The target, a DUF1844 domain-containing protein from a Planctomycetota bacterium, poses a problem of mixed chemistry. Its helical surface places methionine and valine among acidic and basic side chains, so a binder must cover nonpolar atoms while accommodating the charges around them.

Target sequence: MSEEKKQEEPSEELQAQPTSEAAESKAAESKEGGNPHTPNMAPPPVDFKLFIEGFVGQALVALGKIPHPISGKTSVELPWARYFIDILGMLEDKTAGNLDKETASLLESRLTMLRMTYVDMQK

Starting nanobody (VHH): QVQLVETGGGLVQAGGSLRLSCAASGSNFTVLIMGWFRQAPGKEREFVATIKMSSGSAYYADSVKGRFTISRDNGKNMVYLQMHSLKPEDTAIYYCAALVILRSRKSPEDAYWGQGTQVTVSS

The two are predicted to dock like this:
């Protein structure tokens, strides 16, 4: 195996990363005002509530209750709504007995609300 | 396969009380949630209250909080809506709805609706 290709690898592109770093820094600053992807320098902590709320949000988008975060459009996609609701149902089942009271209540209330909303939209 | 039947509607004076009942009947099903929606003439159907059948956890629309109480008898697949301090704006057809799992199909959750019961609140 020839290791000469590693030496010909443009290590000089590593210096282009400082330019990319500057661009990323500027993008970070421009997003500081409200973009959910506005960076902090470390990833957020792992948080089961935030994980749950992500699926709740996707279900609400698919139910047409909030706009899609990228397109800004509101539409009803019942098969997708069902999919995200079923994921939350599975998470409730798989985590039963392993959540603190507040987190278990949150999951239960979100799931029950989504299920009843789905019922209302299914004719 | 599953039928929902509402009872308890009628005419009542403002400030009065009514209790609605709904029974889910049929075979080879499990009820996940039951709840109530209402529709006034010329208006969209709106959510009133829902209850998770296994836990008894209840959730309400803001317009009825503190005045309405939903409860269930899980052994009988029944749900009740106790309505107090009724107002003319509570006048509507009240529909029972349920989300169930049909054992025979091992299938996705299905929604069922009752025929509705009229509640009229005179001023």
């Amino acid at each position: 195996m020839s290791e000469e290709k590693k030496q010909e690898e443009p290590s000089e592109e590593l210096q282009a990363q400082p330019t990319s770093e500057a661009a990323e820094s500027k993008a970070a600053e421009s997003k500081e005002g409200g973009n959910p992807h506005t960076p902090n320098m470390a990833p957020p902590p792992v948080d089961f509530k935030l994980f749950i709320e992500g699926f709740v949000g996707q279900a609400l988008v698919a139910l047409g209750k909030i706009p899609h975060p990228i397109s800004g459009k509101t539409s009803v996609e019942l098969p997708w709504a069902r999919y995200f609701i079923d994921i939350l149902g599975m998470l409730e089942d798989k985590t039963a007995g392993n959540l603190d009271k507040e987190t278990a209540s949150l999951l239960e209330s979100r799931l029950t609300m989504l299920r009843m909303t789905y019922v209302d939209m299914q004719k | 396969q599953v039928q929902l039947v509402e009872t308890g509607g009628g005419l009542v004076q403002a400030g009065g009380s009514l209790r609605l009942s709904c029974a889910a009947s049929g075979s080879n099903f499990t009820v996940l949630i039951m709840g109530w929606f209402r529709q006034a003439p010329g208006k969209e159907r709106e959510f009133v209250a829902t209850i998770k059948m296994s836990s008894g956890s209840a959730y309400y629309a803001d317009s009825v909080k503190g005045r309405f109480t939903i409860s269930r008898d899980n052994g009988k697949n029944m749900v009740y809506l106790q309505m107090h301090s009724l107002k003319p704006e509570d006048t509507a057809i009240y529909y029972c709805a349920a989300l169930v799992i049909l054992r025979s199909r091992k299938s996705p959750e299905d929604a069922y609706w009752g025929q509705g019961t009229q509640v009229t609140v005179s001023s």

All structures here are computed, and whether binding rises or falls is a prediction that no measurement has checked. Numbering runs sequentially along each chain, without an antibody scheme. Each step edits the parent sequence, meaning the best binder so far.

## Step 1: Three loops

What follows from M34V, S57N and V100I, when only Ser57 has a steady target contact, a hydrogen bond to Glu108?

Predicted affinity increases, and all three edits enter the parent sequence. Asn57 keeps the bond and also packs against target Glu108, Val34 grazes Met116, and Ile100 makes no lasting contact. Binder Glu109 gains a salt bridge to target Arg82. The added contacts may help, but no single edit can be credited.

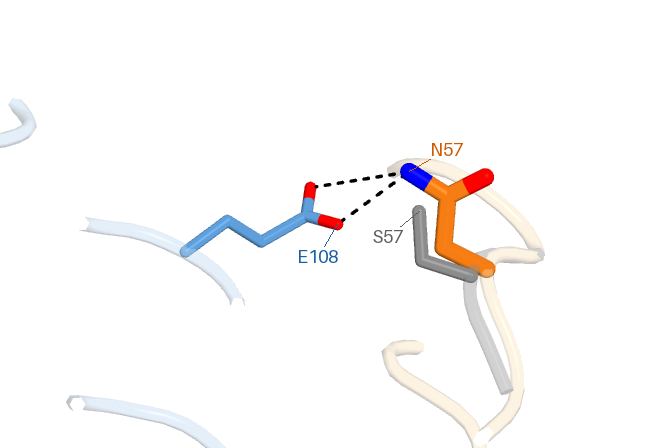
S57N beside target Glu108, with the old side chain gray, the new one orange and the target blue. The close-ups each come from a single predicted structure, whose polar contacts are dashed; only those that persist from model to model count as bonds in the text.

## Step 2: Positive charges and a leucine

Binder Asn57 bonds to target Glu108, Pro108 rests on Arg82, and Ala111 meets Val119 and Gln122. What do N57R, P108K and A111L do?

The modelled interaction gets much weaker, and the binder cannot be placed reliably. Added bulk or charge could be responsible, though no contacts are available to show it.

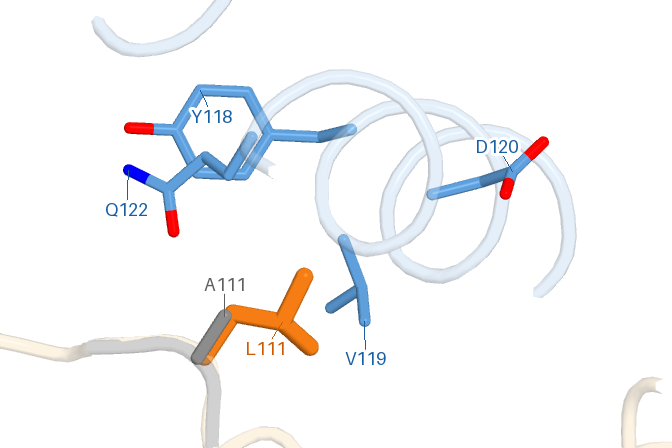
A111L near target Val119 and Gln122, overlaid on the parent's pose.

## Step 3: Tryptophan at 55

Ser55 in CDR2 hydrogen-bonds to target Glu108. How does S55W fare?

Predicted affinity decreases sharply. Trp55 finds no steady partner, and binder Lys52 loses its packing and salt bridge with Glu108. The large ring probably disturbs the polar groups around this carboxylate.

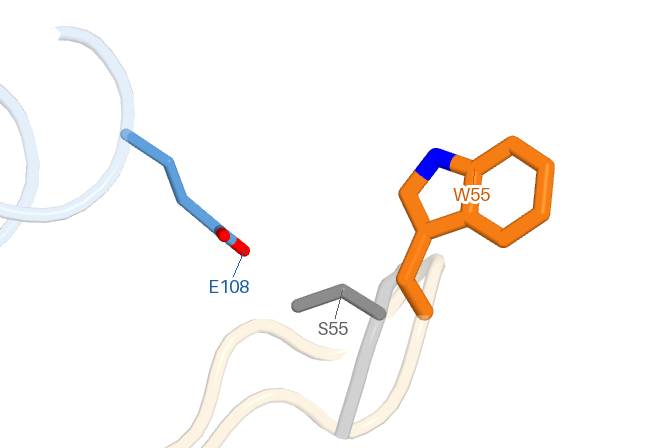
S55W beside target Glu108.

## Step 4: Serine, glutamine and glycine

Binder Thr50 lies against target Met116, Leu99 against Arg115 and Val119, and Ala111 against Val119 and Gln122. What comes of T50S, L99Q and A111G?

This variant is predicted to bind far more weakly, with no dependable arrangement of the complex. Each edit removes nonpolar surface, a plausible shared cause.

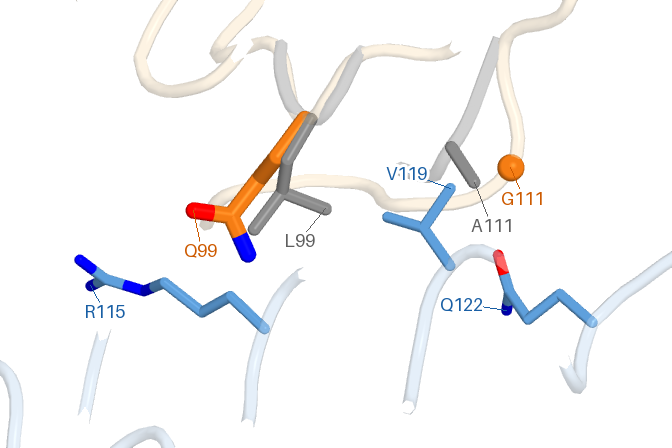
L99Q and A111G near target Arg115, Val119 and Gln122, overlaid on the parent's pose.

## Step 5: Alanine at 55, with CDR3 edits

Ser55 bonds to target Glu108, while binder Ala98 and Asp110 only brush Val119 and Arg82, respectively. How do S55A, A98G and D110E affect this?

The modelled interaction gets weaker. Gly98 still brushes Val119, but Ala55 and Glu110 hold no steady contact, and binder Asn57 also loses its bond to Glu108. The missing serine hydroxyl may matter, although its effect is not isolated.

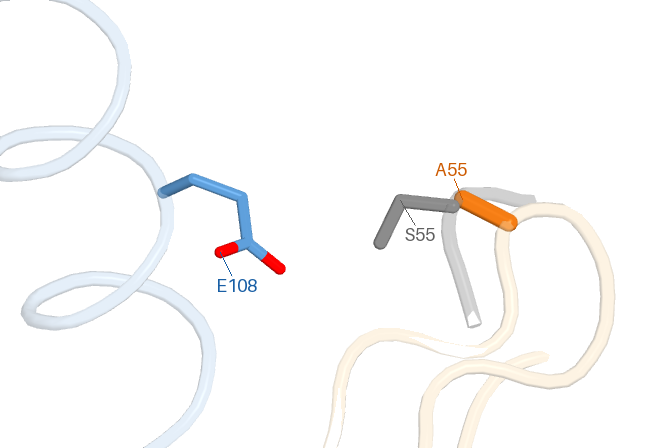
S55A beside target Glu108.

## Step 6: Arginine at 55

What happens when S55R replaces the hydroxyl bonded to target Glu108 with a positive charge?

Predicted affinity decreases. Arg55 forms no lasting pair with the glutamate, and binder Lys52 again loses its hold there, despite new packing elsewhere. Fit around Glu108 seems to count for more than opposite charge alone.

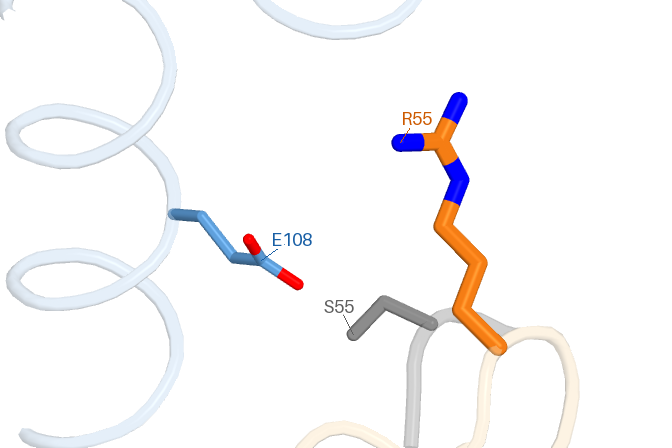
S55R beside target Glu108.

## Step 7: Histidine at 55

Histidine can donate a hydrogen bond, as Ser55 does to target Glu108. What does S55H bring?

The design is predicted to bind much more weakly. His55 only skims Glu108, and salt bridges vanish from binder Lys52 to target Glu108 and from binder Glu109 to target Arg82. Every replacement for Ser55 loses its hydrogen bond, suggesting that a short hydroxyl has the geometry this spot needs.

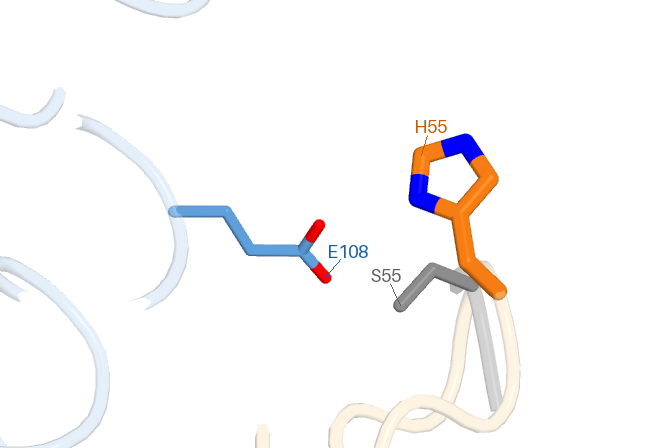
S55H beside target Glu108.

## Step 8: Around target Met116

Binder Ile33 covers target Arg115 and Met116, Thr50 also packs against Met116, and Val34 just reaches it. What is the effect of I33Q, V34I and T50M?

Predicted affinity decreases steeply, and the binding geometry becomes uncertain. A polar residue at 33 or a longer one at 50 might spoil the fit around the methionine.

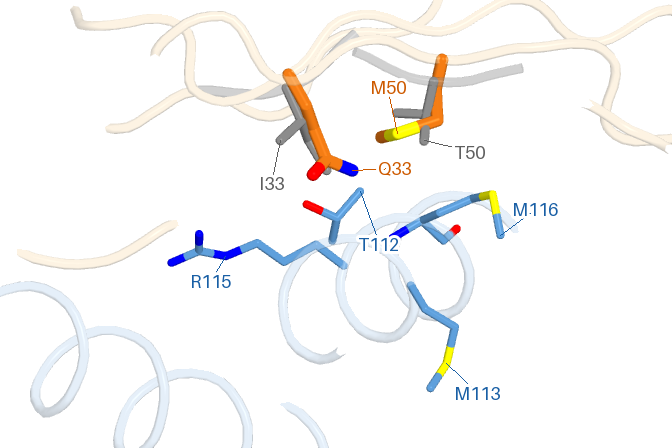
I33Q and T50M near target Thr112, Met113, Arg115 and Met116.

## Step 9: Proline in, proline out

Binder Tyr59 bonds to target Glu108 and lies on Ser109 and Thr112, while Pro108 and, faintly, Asp110 touch target Arg82. How do Y59P, P108L and D110N fare?

Together they make the modelled interaction weaker. Pro59 packs against target Ser109, Thr112 and Met113, but neither it nor binder Asn57 bonds to Glu108. Leu108 and Asn110 lack steady contacts, and binder Glu109 loses its backbone bond to Arg82. The new packing apparently cannot repay these losses.

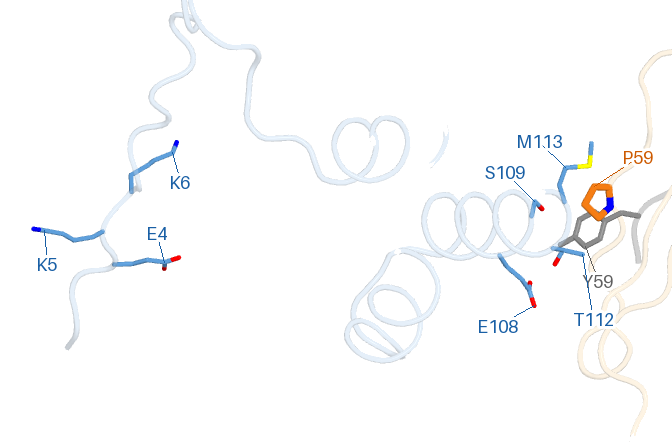
Y59P near target Glu108, Ser109, Thr112 and Met113.

## Step 10: Histidine at 50

Thr50 sits against target Met116. What does T50H do on its own?

The variant is predicted to bind far more weakly, and no trustworthy complex emerges. The ring may be unable to fit where the compact threonine does.

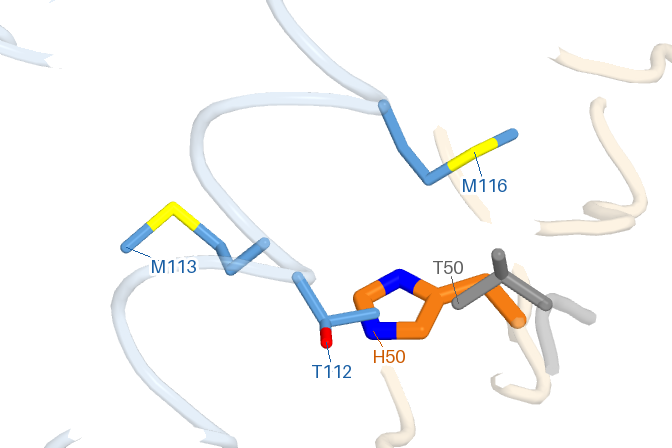
T50H near target Thr112, Met113 and Met116.

## Step 11: The middle of the interface

Binder Ile33, Thr50 and Leu99 together cover target Arg115, Met116 and Val119. What follows from I33H, T50R and L99V?

The modelled interaction gets much weaker, leaving the binder's placement unresolved. Polar or charged groups beside the methionine are a possible cause, as is the shorter reach of Val99.

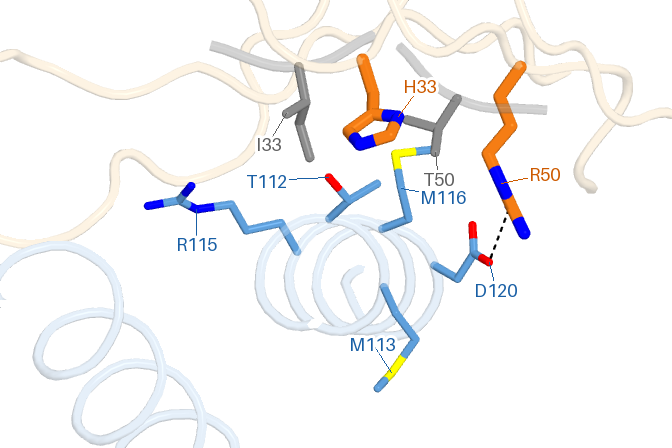
I33H and T50R near target Thr112, Arg115 and Met116.

## Step 12: Tyrosine at 109

Glu109 in CDR3 forms salt bridges with target Arg82 and Arg115, bonds to Arg82 through its backbone, and lies near Asp86. What does E109Y change?

The design is predicted to bind more tightly, and E109Y joins the parent sequence. Tyr109 gives up the salt bridges but keeps the backbone bond, packs against Arg82 and Asp86, and hydrogen-bonds to Asp86. Binder Trp113 also gains a bond to the backbone of target Val119. Replacing repulsion between two acids with packing and a hydrogen bond likely outweighs the lost ion pairs.

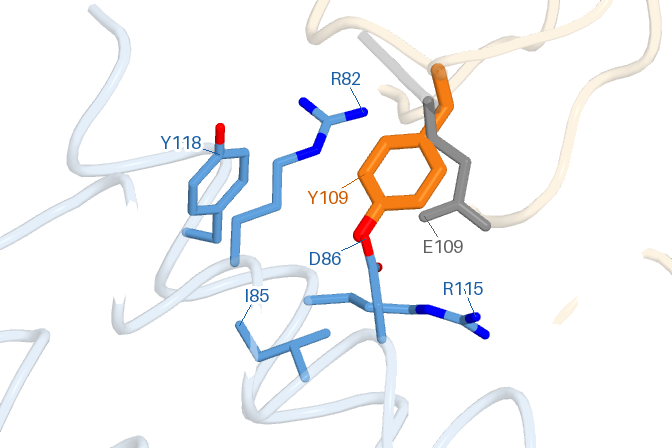
E109Y near target Arg82, Asp86 and Arg115.

## Step 13: Isoleucine at 35

Gly35 in CDR1 hardly reaches target Met116. What happens when G35I adds a nonpolar side chain?

Predicted affinity decreases greatly. Ile35 contacts target Met116 and Val119, but binder Ile33 and Thr50 lose Met116, and Phe47 loses Met113. The new bulk seems to displace existing packing.

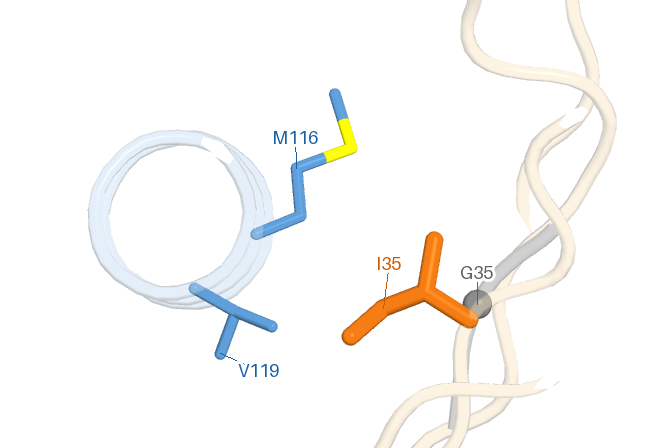
G35I near target Met116 and Val119.

## Step 14: Along CDR3

Leu99 lies against target Arg115 and Val119, Pro108 now only grazes Arg82, and Asp110 has no steady partner. How do L99D, P108M and D110T fare?

The modelled interaction gets far weaker. Asp99 still touches Val119 and forms salt bridges with both arginines, but binder Tyr109 loses its hydrogen bonds to target Arg82 and Asp86. Met108 and Thr110 make no lasting contact. The bridges may not repay those losses and the cost of stripping water from a carboxylate.

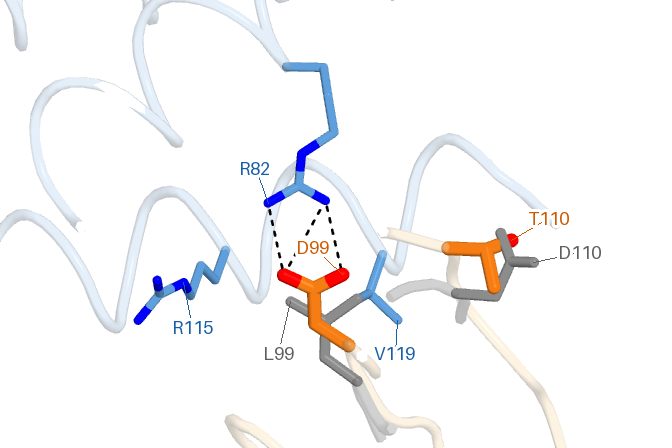
L99D and D110T near target Arg82, Arg115 and Val119.

## Step 15: Methionines and an asparagine

Binder Val34 skims target Met116, Thr50 meets Thr112 and Met116, and Lys52 pairs with Glu92 and Glu108. What comes of V34M, T50M and K52N?

This combination is predicted to bind much more weakly. Met34 has no steady contact, Met50 keeps threonine's partners, and Asn52 touches Glu108 without either salt bridge. The lost charge is a likely contributor, though bulk at 50 may share the blame.

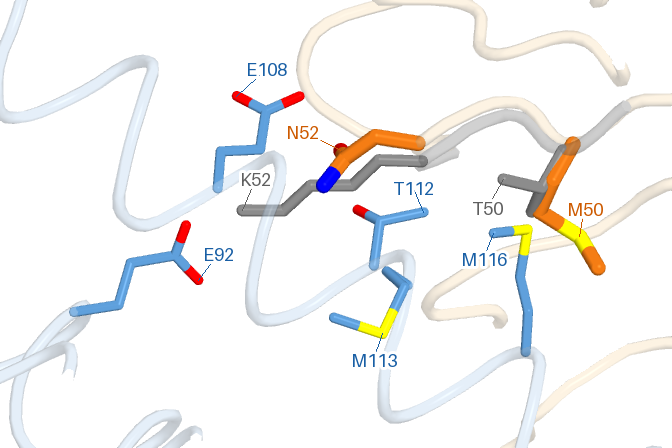
K52N and T50M near target Glu92, Glu108, Thr112 and Met116.

## Step 16: Redistributing bulk

Binder Asn57 and Tyr59 both bond to target Glu108, and Ala111 meets Val119 and Gln122. What do N57S, Y59V and A111F do?

Predicted affinity decreases sharply, with no reliable model of the complex. The starting design accommodates Ser57, so suspicion falls more on the lost tyrosine or the large ring at 111.

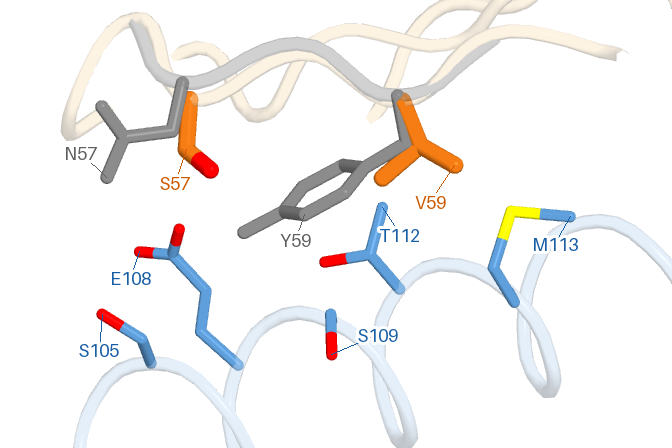
Y59V and N57S near target Glu108, Ser109 and Thr112, overlaid on the parent's pose.

## Step 17: Arginine at 59

Tyr59 hydrogen-bonds to target Glu108 and lies across it, Ser109 and Thr112. How does Y59R compare?

The modelled interaction gets much weaker, and the binder's position is too uncertain to assign contacts. A flexible cation presumably cannot replace a flat ring tipped with a hydroxyl.

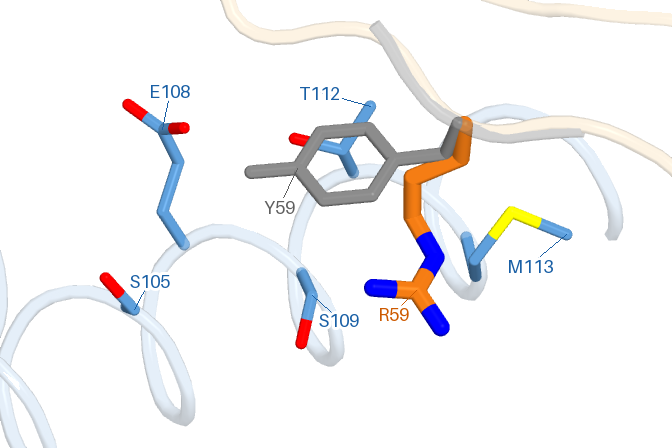
Y59R near target Glu108, Ser109 and Thr112, overlaid on the parent's pose.

## What this target wants

The best design carries M34V, S57N, V100I and E109Y. It is predicted to bind far more tightly than the start, with a confidently modelled interface.

Final sequence: QVQLVETGGGLVQAGGSLRLSCAASGSNFTVLIVGWFRQAPGKEREFVATIKMSSGNAYYADSVKGRFTISRDNGKNMVYLQMHSLKPEDTAIYYCAALIILRSRKSPYDAYWGQGTQVTVSS

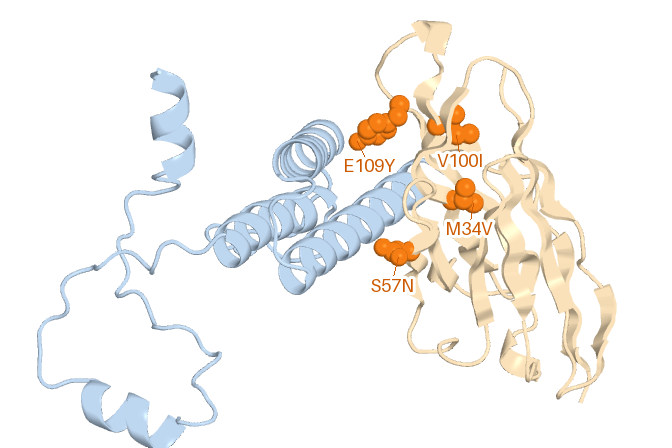
The final complex, with the target pale blue, the binder pale orange and side chains that differ from the start as orange spheres.

The predictions favor a closely fitted, largely nonpolar center. Binder Ile33, Thr50, Leu99 and a small Ala111 cover target Met116 and Val119, together with framework Phe37, Phe47 and Trp113. Gly35 appears to leave room for this packing.

Around that center, they favor well-placed polar groups. Binder Lys52 pairs with target Glu92 and Glu108, while Ser55, Asn57 and Tyr59 hydrogen-bond to Glu108. Binder Arg45 pairs with target Asp120, and a neutral tyrosine at binder position 109 suits target Arg82 and Asp86 better than glutamate does.

They disfavor added bulk at binder positions 35 and 50, replacing Ser55 or Tyr59, and, on the weaker evidence of combined edits, polar substitutes for Ile33 or Leu99 and loss of the charge at 52.